# Antibody mutations at a strand surface of a Chryseobacterium cohesin domain-containing protein

This site posed a mixed chemical problem. Its strands presented glycines, an alanine, threonines and valines, which give a binder little to grip, beside tyrosines and a polar stretch that ran into charged loops. The target was a cohesin domain-containing protein from Chryseobacterium, and the binder was an antibody Fv.

Target sequence: MKKDIRIEPLHGNVSVNIKITGLIGAGYYLDVFEKNSNNVVFSYSGTNVFDYDDMRVLPNSSDMNLGRVLMLNTTVVSIDDNQDEEKKFTIRLQIIQNGNIVDEAVISDKIKKQHKNFLTLVKLI

Starting design: VH: QVQLVQSGAEVKKPGASVKVSCKAFGYTFTRSTIHWVRQAPGQGLEWVGWIIVQFGFIKYAQKFQGRVTMTRDTSISTAYMELSRLRSDDTAVYYCARSDIKDSNDYMDVWGQGTMVTVSS VL: DIQMTQSPSSVSASVGDRVTIACRASQDISDYLNWYQQRPGKAPQLLIYAASTLASGVPSRFSGSGSGTDFTLTINSLQPEDFATYYCQQGYDTPLTFGGGTKLEIK

Computed backbone of the complex, before any changes:
Amino acid sequence: MKKDIRIEPLHGNVSVNIKITGLIGAGYYLDVFEKNSNNVVFSYSGTNVFDYDDMRVLPNSSDMNLGRVLMLNTTVVSIDDNQDEEKKFTIRLQIIQNGNIVDEAVISDKIKKQHKNFLTLVKLI
Amino acid sequence: QVQLVQSGAEVKKPGASVKVSCKAFGYTFTRSTIHWVRQAPGQGLEWVGWIIVQFGFIKYAQKFQGRVTMTRDTSISTAYMELSRLRSDDTAVYYCARSDIKDSNDYMDVWGQGTMVTVSS
Amino acid sequence: DIQMTQSPSSVSASVGDRVTIACRASQDISDYLNWYQQRPGKAPQLLIYAASTLASGVPSRFSGSGSGTDFTLTINSLQPEDFATYYCQQGYDTPLTFGGGTKLEIK
Repeated sequence: MKKDIRIEPLHGNVSVNIKITGLIGAGYYLDVFEKNSNNVVFSYSGTNVFDYDDMRVLPNSSDMNLGRVLMLNTTVVSIDDNQDEEKKFTIRLQIIQNGNIVDEAVISDKIKKQHKNFLTLVKLI
Repeated sequence: QVQLVQSGAEVKKPGASVKVSCKAFGYTFTRSTIHWVRQAPGQGLEWVGWIIVQFGFIKYAQKFQGRVTMTRDTSISTAYMELSRLRSDDTAVYYCARSDIKDSNDYMDVWGQGTMVTVSS
Repeated sequence: DIQMTQSPSSVSASVGDRVTIACRASQDISDYLNWYQQRPGKAPQLLIYAASTLASGVPSRFSGSGSGTDFTLTINSLQPEDFATYYCQQGYDTPLTFGGGTKLEIK
């Protein structure tokens, strides 16, 4: 999944929220790359047990975040091996300014007894 | 050089437990899944389970559920498999193998050398 | 559980021969089919992943094809070092499962 998300320069800090929903287990890590660079300026990881928001403020002012790339790697696993029912889930990488969701990248899928791995790339423009 | 190095051969009596170690070299251990696969003498390959190293998510094949425990110690890049209440049909070579956490297809691109576990009276 | 049926169980062939090994999954596994070579007394080694992608260092005489349920490993111009046992494995769903193996022997 790749998406360009427009942000407003000179308009407060940019925050990122990772929101994962569904009756599944998830682990993720986010790397934020500098404009036109392999240099990581910010990173973090976490796990999700239930509907969990992991919101972080990106470093630097909003105009300095233009051109940065967010790379979210998510691993989704089944938490109940005895069920044959497919479990629906969503992975949302939300961009927030001034307390509002500006836009988001969304993956929707389903899992049964396997794990699935997802890559979400967001370029801030 | 990427490799997985396993602990040495073990001889056990029925009812005992065995713990096999698998130490990773030359790559980022936390960016991998470690699988355990066994092979009885003259037989095929049988998947025992996996652990997703960074997050500690675990899956076991149903026939081992309740007898196998998989753990890891990220400080020394080592995965462990413990099998309890051993019986003679647990006699096999036990392999650890890795897959990339980023790939939804579980393929095992690096294998340990194997650990022979012999269960005899 | 996804059953992997591998055929033949053994094949006798000469150096220079072309050998084809079949693998069938009991359900659609997309291209999540992997092939391993195991020489006597050694650990398995990855040959092919995602049905057709050669692993690093694997000679081009090995090729894989298929998707869904039916998959094929082909060895063109068999070499002495290719006499081994070959396993298919689905990487799609837990429990991960292997085919029964194909033993490739010198004729």

All structures and binding changes described here were predicted by computation, and none was observed in an experiment. Binder residues carry the prefix H: for the heavy chain or L: for the light chain, while target residues have none. Numbering is sequential along each chain and follows no antibody scheme. The starting design served as the first lead.

## 1. H:Q54H

H:Q54H ranked lower than the starting design. H:Gln54, in CDR-H2, had only grazed Tyr29 and Ser45, so there was little contact to lose. The variant could not be placed reliably on the target, but a rigid ring may have been harder to accommodate there than a flexible glutamine.

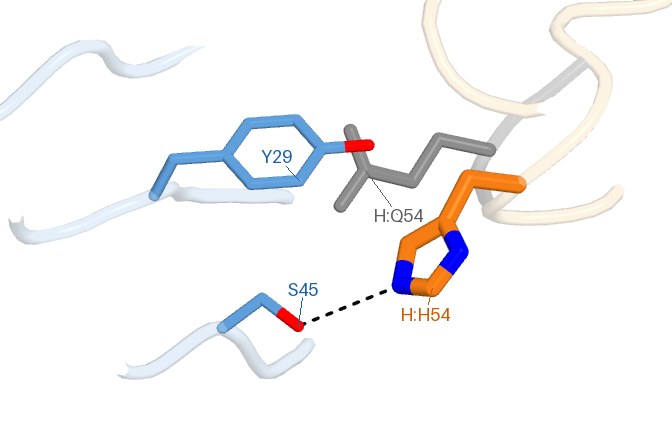
H:Q54H near Tyr29 and Ser45, with the old side chain in gray, the new one in orange and target residues in blue. Here and below, any dashes link polar atoms that lie close in one sampled model; some don't hold up in repeat predictions, and the text doesn't count them.

## 2. H:R31H + H:S104T

The predicted effect of H:R31H + H:S104T was negative. In the current lead, H:Arg31 of CDR-H1 lay against Tyr29 and hydrogen-bonded to it, while H:Ser104 of CDR-H3 bonded to the Asn117 backbone. Histidine has less reach than arginine, and threonine adds a methyl beside the hydroxyl. Either could have interfered, but the variant's geometry was uncertain.

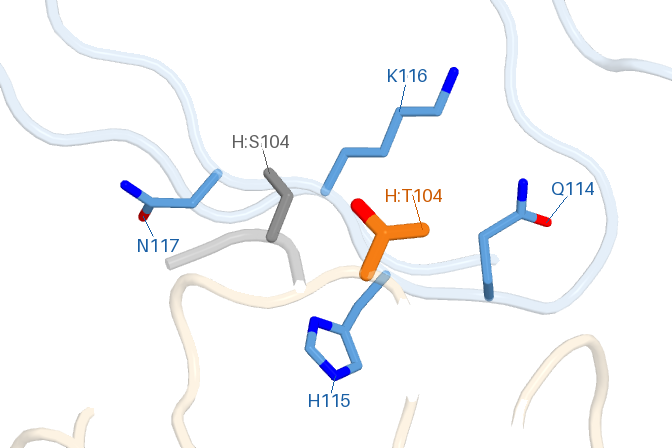
H:S104T beside the target stretch from Gln114 to Asn117.

## 3. H:F55H

H:F55H underperformed in silico. H:Phe55, in CDR-H2, had rested on Gly27, Tyr28 and Thr47, where glycine's lack of a side chain lets a ring approach the strand closely. No dependable structure emerged for the variant, but the more polar histidine was plausibly a poorer cover for this patch.

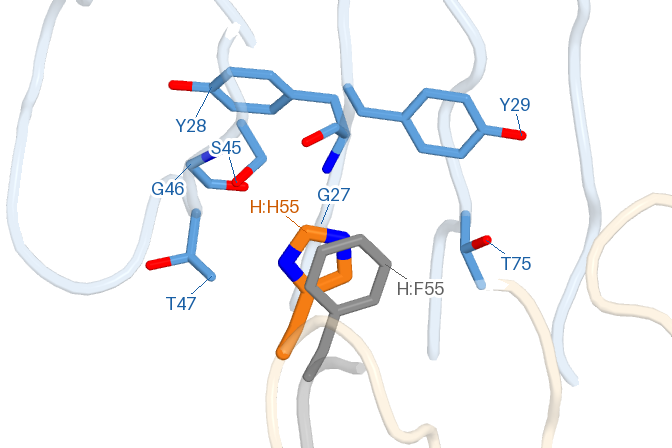
H:F55H with target residues including Gly27, Tyr28, Tyr29 and Thr47.

## 4. H:F57I

H:F57I was predicted to weaken binding. The ring of H:Phe57, also in CDR-H2, had covered Ala26, Gly27 and Val77. Isoleucine is hydrophobic too, which suggested that size or flatness mattered here, although its own contacts could not be established.

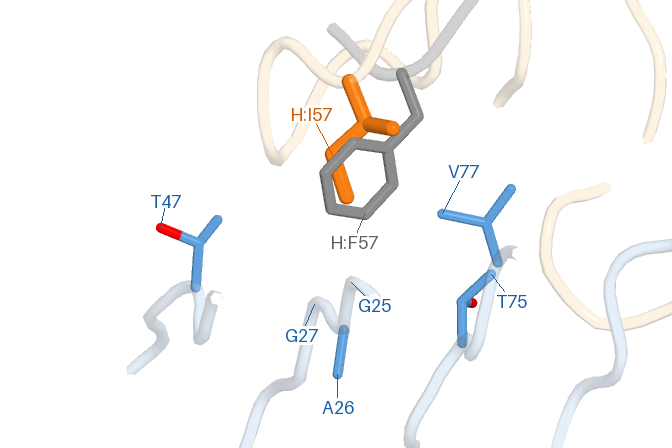
H:F57I with target residues including Gly25, Ala26, Gly27 and Val77.

## 5. H:D106T

H:D106T ranked below the current lead. H:Asp106, in CDR-H3, had sat against His115 and formed a hydrogen bond with it. A carboxylate is a good partner for an imidazole, and neutral, branched threonine probably could not reproduce that pairing. The modelled complex was too uncertain to confirm this.

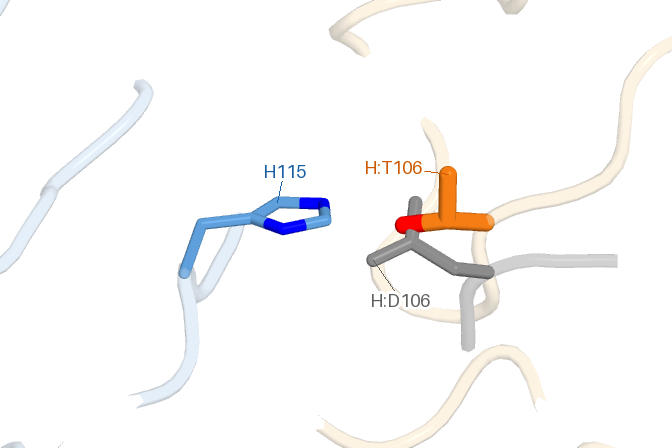
H:D106T next to the target's His115.

## 6. H:F55N

For H:F55N, the predicted effect was negative. A small polar amide replaced the ring that had covered Gly27, Tyr28 and Thr47, and no reliable binding arrangement was found. Together with trial 3, this suggested that the patch preferred a nonpolar partner.

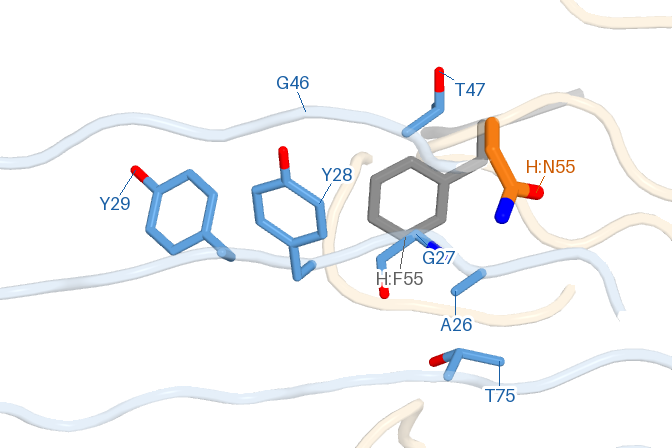
H:F55N amid target residues including Ala26, Gly27, Tyr28 and Thr47.

## 7. H:R31V + H:D106Q

The pair H:R31V + H:D106Q underperformed the current lead in silico. Valine's side chain could not supply arginine's hydrogen bond to Tyr29, and glutamine was longer than the aspartate facing His115 and lacked its charge. With both changed and the variant's placement unresolved, the cost could not be assigned to either.

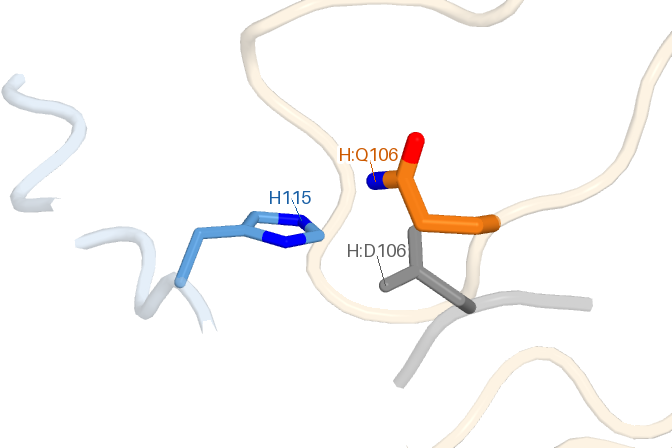
H:D106Q shown with His115 of the target.

## 8. H:W50N

Binding was predicted to weaken with H:W50N. H:Trp50, in CDR-H2, had leaned on His115. Asparagine offers far less surface than an indole and may also have supported the neighbouring binder loops less well, though there was no trustworthy structure in which to check.

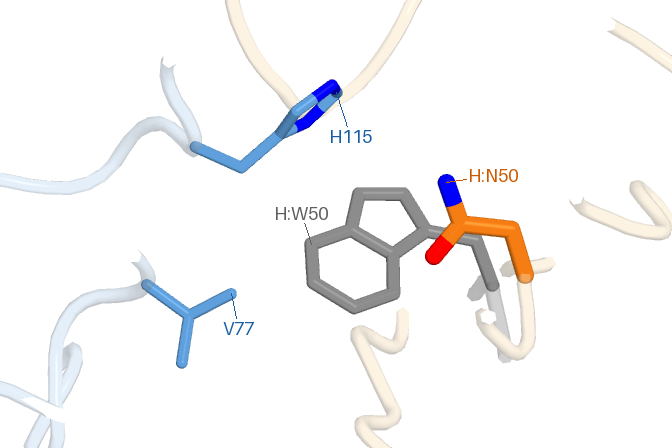
H:W50N with the target's Val77 and His115.

## 9. H:I101T + H:D103P

H:I101T + H:D103P ranked lower. Both original CDR-H3 residues had hydrogen-bonded to Asn117 through their backbones, so loop shape probably mattered. Proline restricts the backbone and removes its amide hydrogen, while threonine gives up some of isoleucine's nonpolar bulk. The variant's contacts remained uncertain, and neither mutation was tested alone.

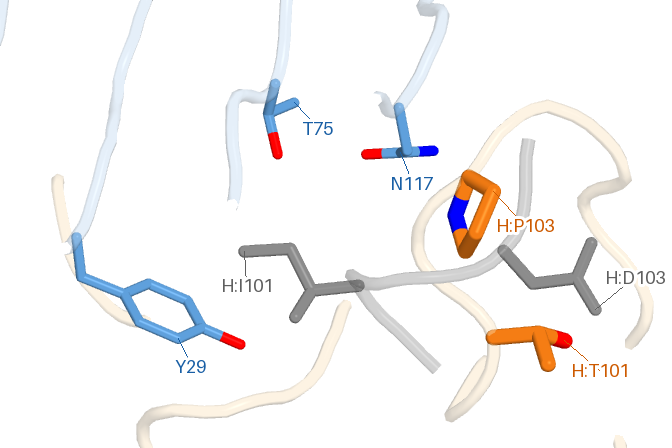
H:I101T + H:D103P laid onto the earlier design's pose, with Tyr29, Thr75 and Asn117.

## 10. H:F55L + H:D103Y

H:F55L + H:D103Y ranked about level with the current lead and was not kept. H:Leu55 still covered Gly27 and Thr47, exchanging Tyr28 for Ala26 and Val77, and H:Tyr103 preserved the backbone bond to Asn117.

Elsewhere, H:Thr30 gained hydrogen bonding to Tyr29 and H:Ile52 met Thr75, but H:Phe57 left Ala26 and Gly27, and H:Lys59 lost its bond to the Ser78 backbone. These shifts may have cancelled out. The result fitted a need for nonpolar character at H:55, although the second mutation could have masked a cost.

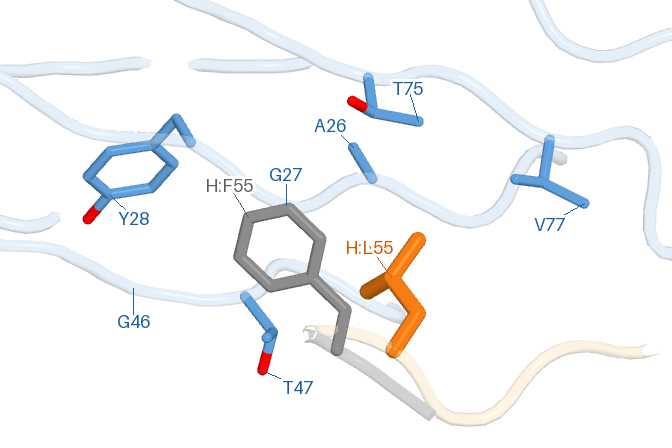
H:F55L with target residues including Ala26, Gly27, Thr47 and Val77.

## 11. H:K59Q + H:D106N

H:K59Q + H:D106N had a negative predicted effect. H:Lys59, in CDR-H2, had formed a salt bridge with Asp81 and a hydrogen bond to the Ser78 backbone, while H:Asp106 had paired with His115. Neutral amides can hydrogen-bond but cannot form salt bridges. Losing either charge was therefore a plausible cause, though the variant could not be modelled with confidence.

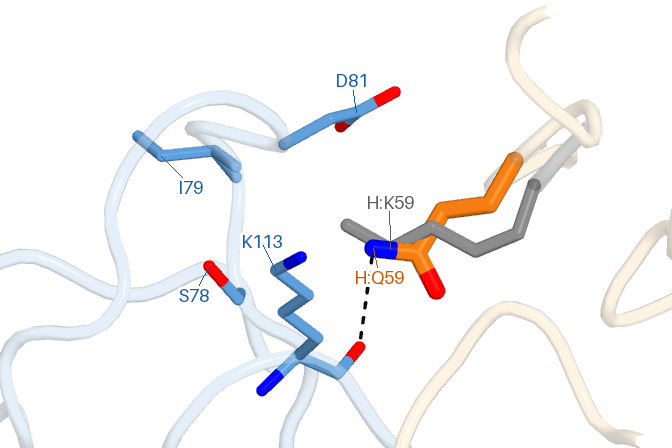
H:K59Q near Ser78, Ile79, Asp81 and Lys113.

## 12. H:Q54G

H:Q54G ranked higher and became the current lead. Glycine only brushed Tyr29 and gave up glutamine's faint contact with Ser45, so the main changes lay among its neighbours. The H:Thr30 backbone gained a hydrogen bond to Tyr29, H:Phe55 reached the same tyrosine, and H:Phe57 traded Gly27 for Gly25.

Removing the side chain, or freeing the backbone, may have let CDR-H2 settle better against the strand. That reading also fitted the lower rank of the bulky histidine in trial 1.

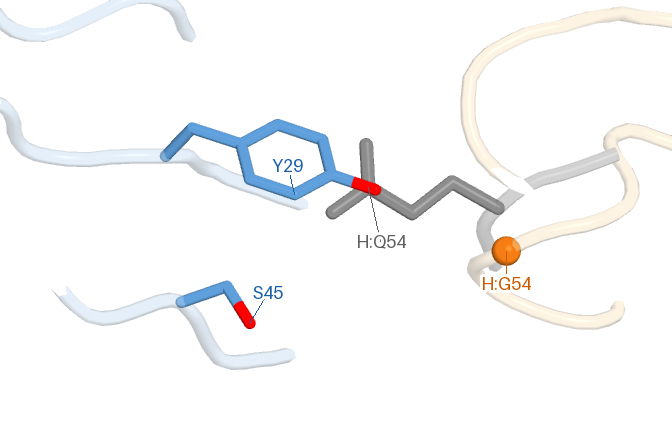
H:Q54G beside the target's Tyr29 and Ser45.

## 13. H:T30L

H:T30L left the ranking essentially unchanged and was not carried forward. This CDR-H1 position bonded to Tyr29 through its backbone with either residue, which probably explained the tolerance. New hydrogen bonds to Asn117 from H:Ser104 and the H:Ile101 backbone brought no evident advantage.

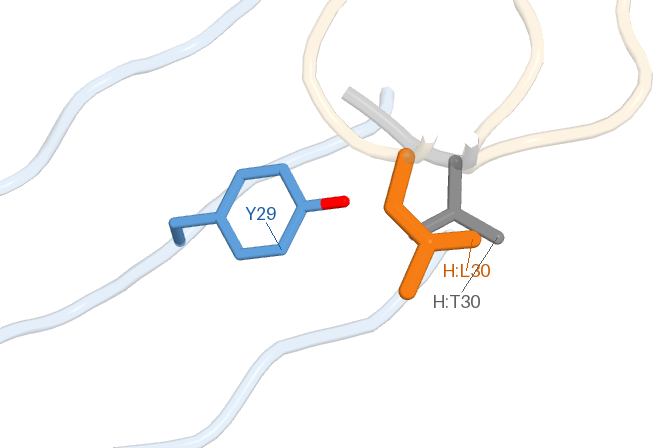
H:T30L next to Tyr29 of the target.

## 14. H:S104N

The predicted effect of H:S104N was neutral, so the current lead stayed. Asparagine kept serine's bond to the Asn117 backbone and added one to its side chain. H:Lys59 gained packing against Asp81, while H:Trp50 lost contact with His115 and H:Ile101 with Tyr29. Those losses may have offset the extra bond.

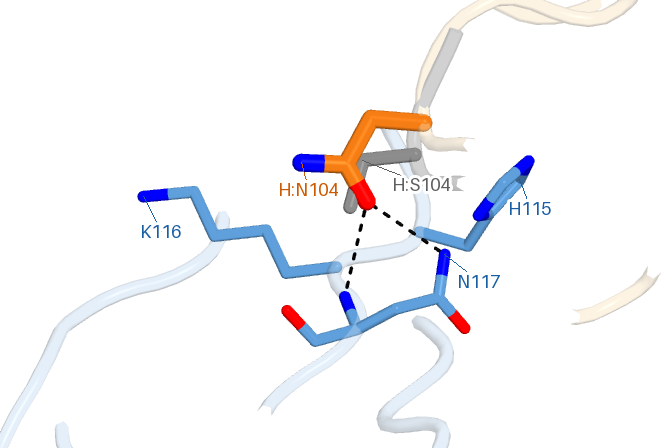
H:S104N alongside His115, Lys116 and Asn117.

## 15. L:D93E

L:D93E outperformed the current lead in silico and was carried forward with H:Q54G. In CDR-L3, L:Asp93 had touched Gln114 and bonded to its backbone, whereas the longer glutamate lay against Lys113. L:Thr94 gained a backbone-to-backbone hydrogen bond with Lys113, H:Phe55 reached Thr75, and H:Ile101 lost contact with Tyr29.

The extra methylene may have let CDR-L3 align better with this target loop. An acid suits a lysine-rich neighbourhood, but no salt bridge from L:Glu93 was modelled.

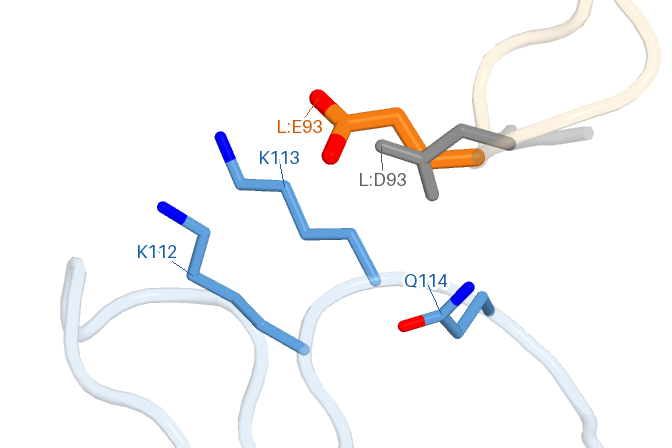
L:D93E beside Lys112, Lys113 and Gln114.

## 16. H:R31Y + H:S104D

H:R31Y + H:S104D was predicted to strengthen binding, and both mutations were kept. H:Tyr31 rested against Tyr29, as arginine had in the current lead. H:Asp104 retained the bond to the Asn117 backbone, added one to its side chain and lay against Lys116. The contact between H:Phe55 and Thr75 was lost.

Tyrosine may have offered Tyr29 a broader packing surface. Asparagine at H:104 had made similar hydrogen bonds without benefit, so a negative charge near Lys116 was another possible contributor. The trial did not separate these explanations.

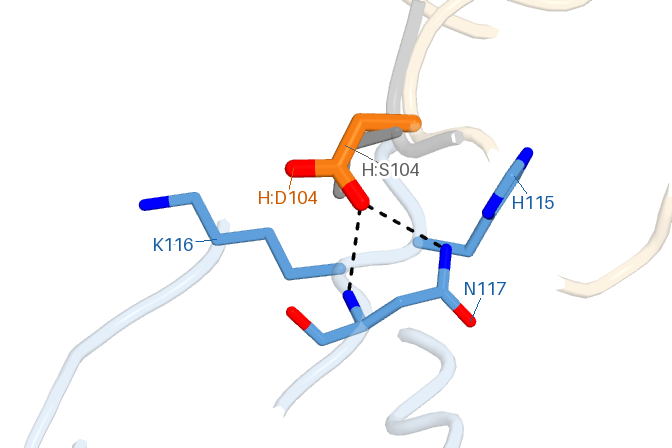
H:S104D with the target's His115, Lys116 and Asn117.

## The final design

The best design combined H:R31Y + H:Q54G + H:S104D + L:D93E. It ranked far higher than the start, and its interface was predicted with moderate confidence.

Final sequence: VH: QVQLVQSGAEVKKPGASVKVSCKAFGYTFTYSTIHWVRQAPGQGLEWVGWIIVGFGFIKYAQKFQGRVTMTRDTSISTAYMELSRLRSDDTAVYYCARSDIKDDNDYMDVWGQGTMVTVSS VL: DIQMTQSPSSVSASVGDRVTIACRASQDISDYLNWYQQRPGKAPQLLIYAASTLASGVPSRFSGSGSGTDFTLTINSLQPEDFATYYCQQGYETPLTFGGGTKLEIK

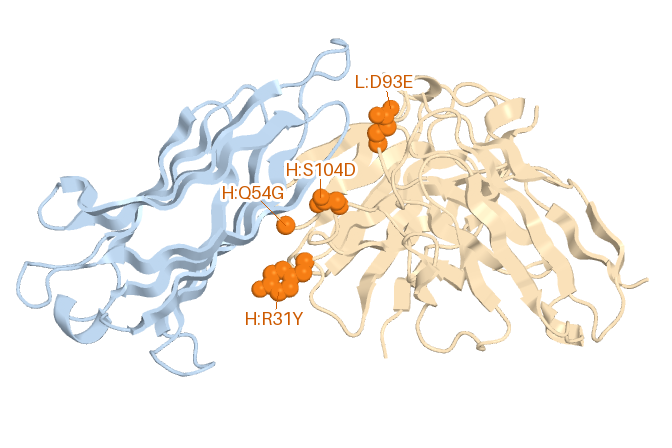
The whole final complex, with the target in pale blue, the binder in pale orange and side chains that differ from the start as orange spheres.

## What this target wants from a binder

The predictions favored nonpolar cover over the target's small strand residues. H:Phe55 spanned Gly27, Tyr28, Tyr29 and Thr47, H:Phe57 covered Gly25, Ala26 and Val77, and H:Trp50 finished against Val77. Beside them, glycine was preferred at H:54.

Around that patch, the predictions favored matched polar partners: H:Lys59 for Ser78 and Asp81, H:Asp106 for His115, and L:Glu93 with L:Thr94 for Lys113. CDR-H3 also held Asn117 through the H:Ile101 backbone. Tyrosine at H:31 and aspartate at H:104 were supported only as a pair.

The clearest changes to avoid, each predicted to weaken binding alone, were histidine or asparagine at H:55, isoleucine at H:57, asparagine at H:50, histidine at H:54 and threonine at H:106. Paired mutations gave less direct warnings against neutralizing H:Lys59, putting amides at H:106 or placing proline at H:103.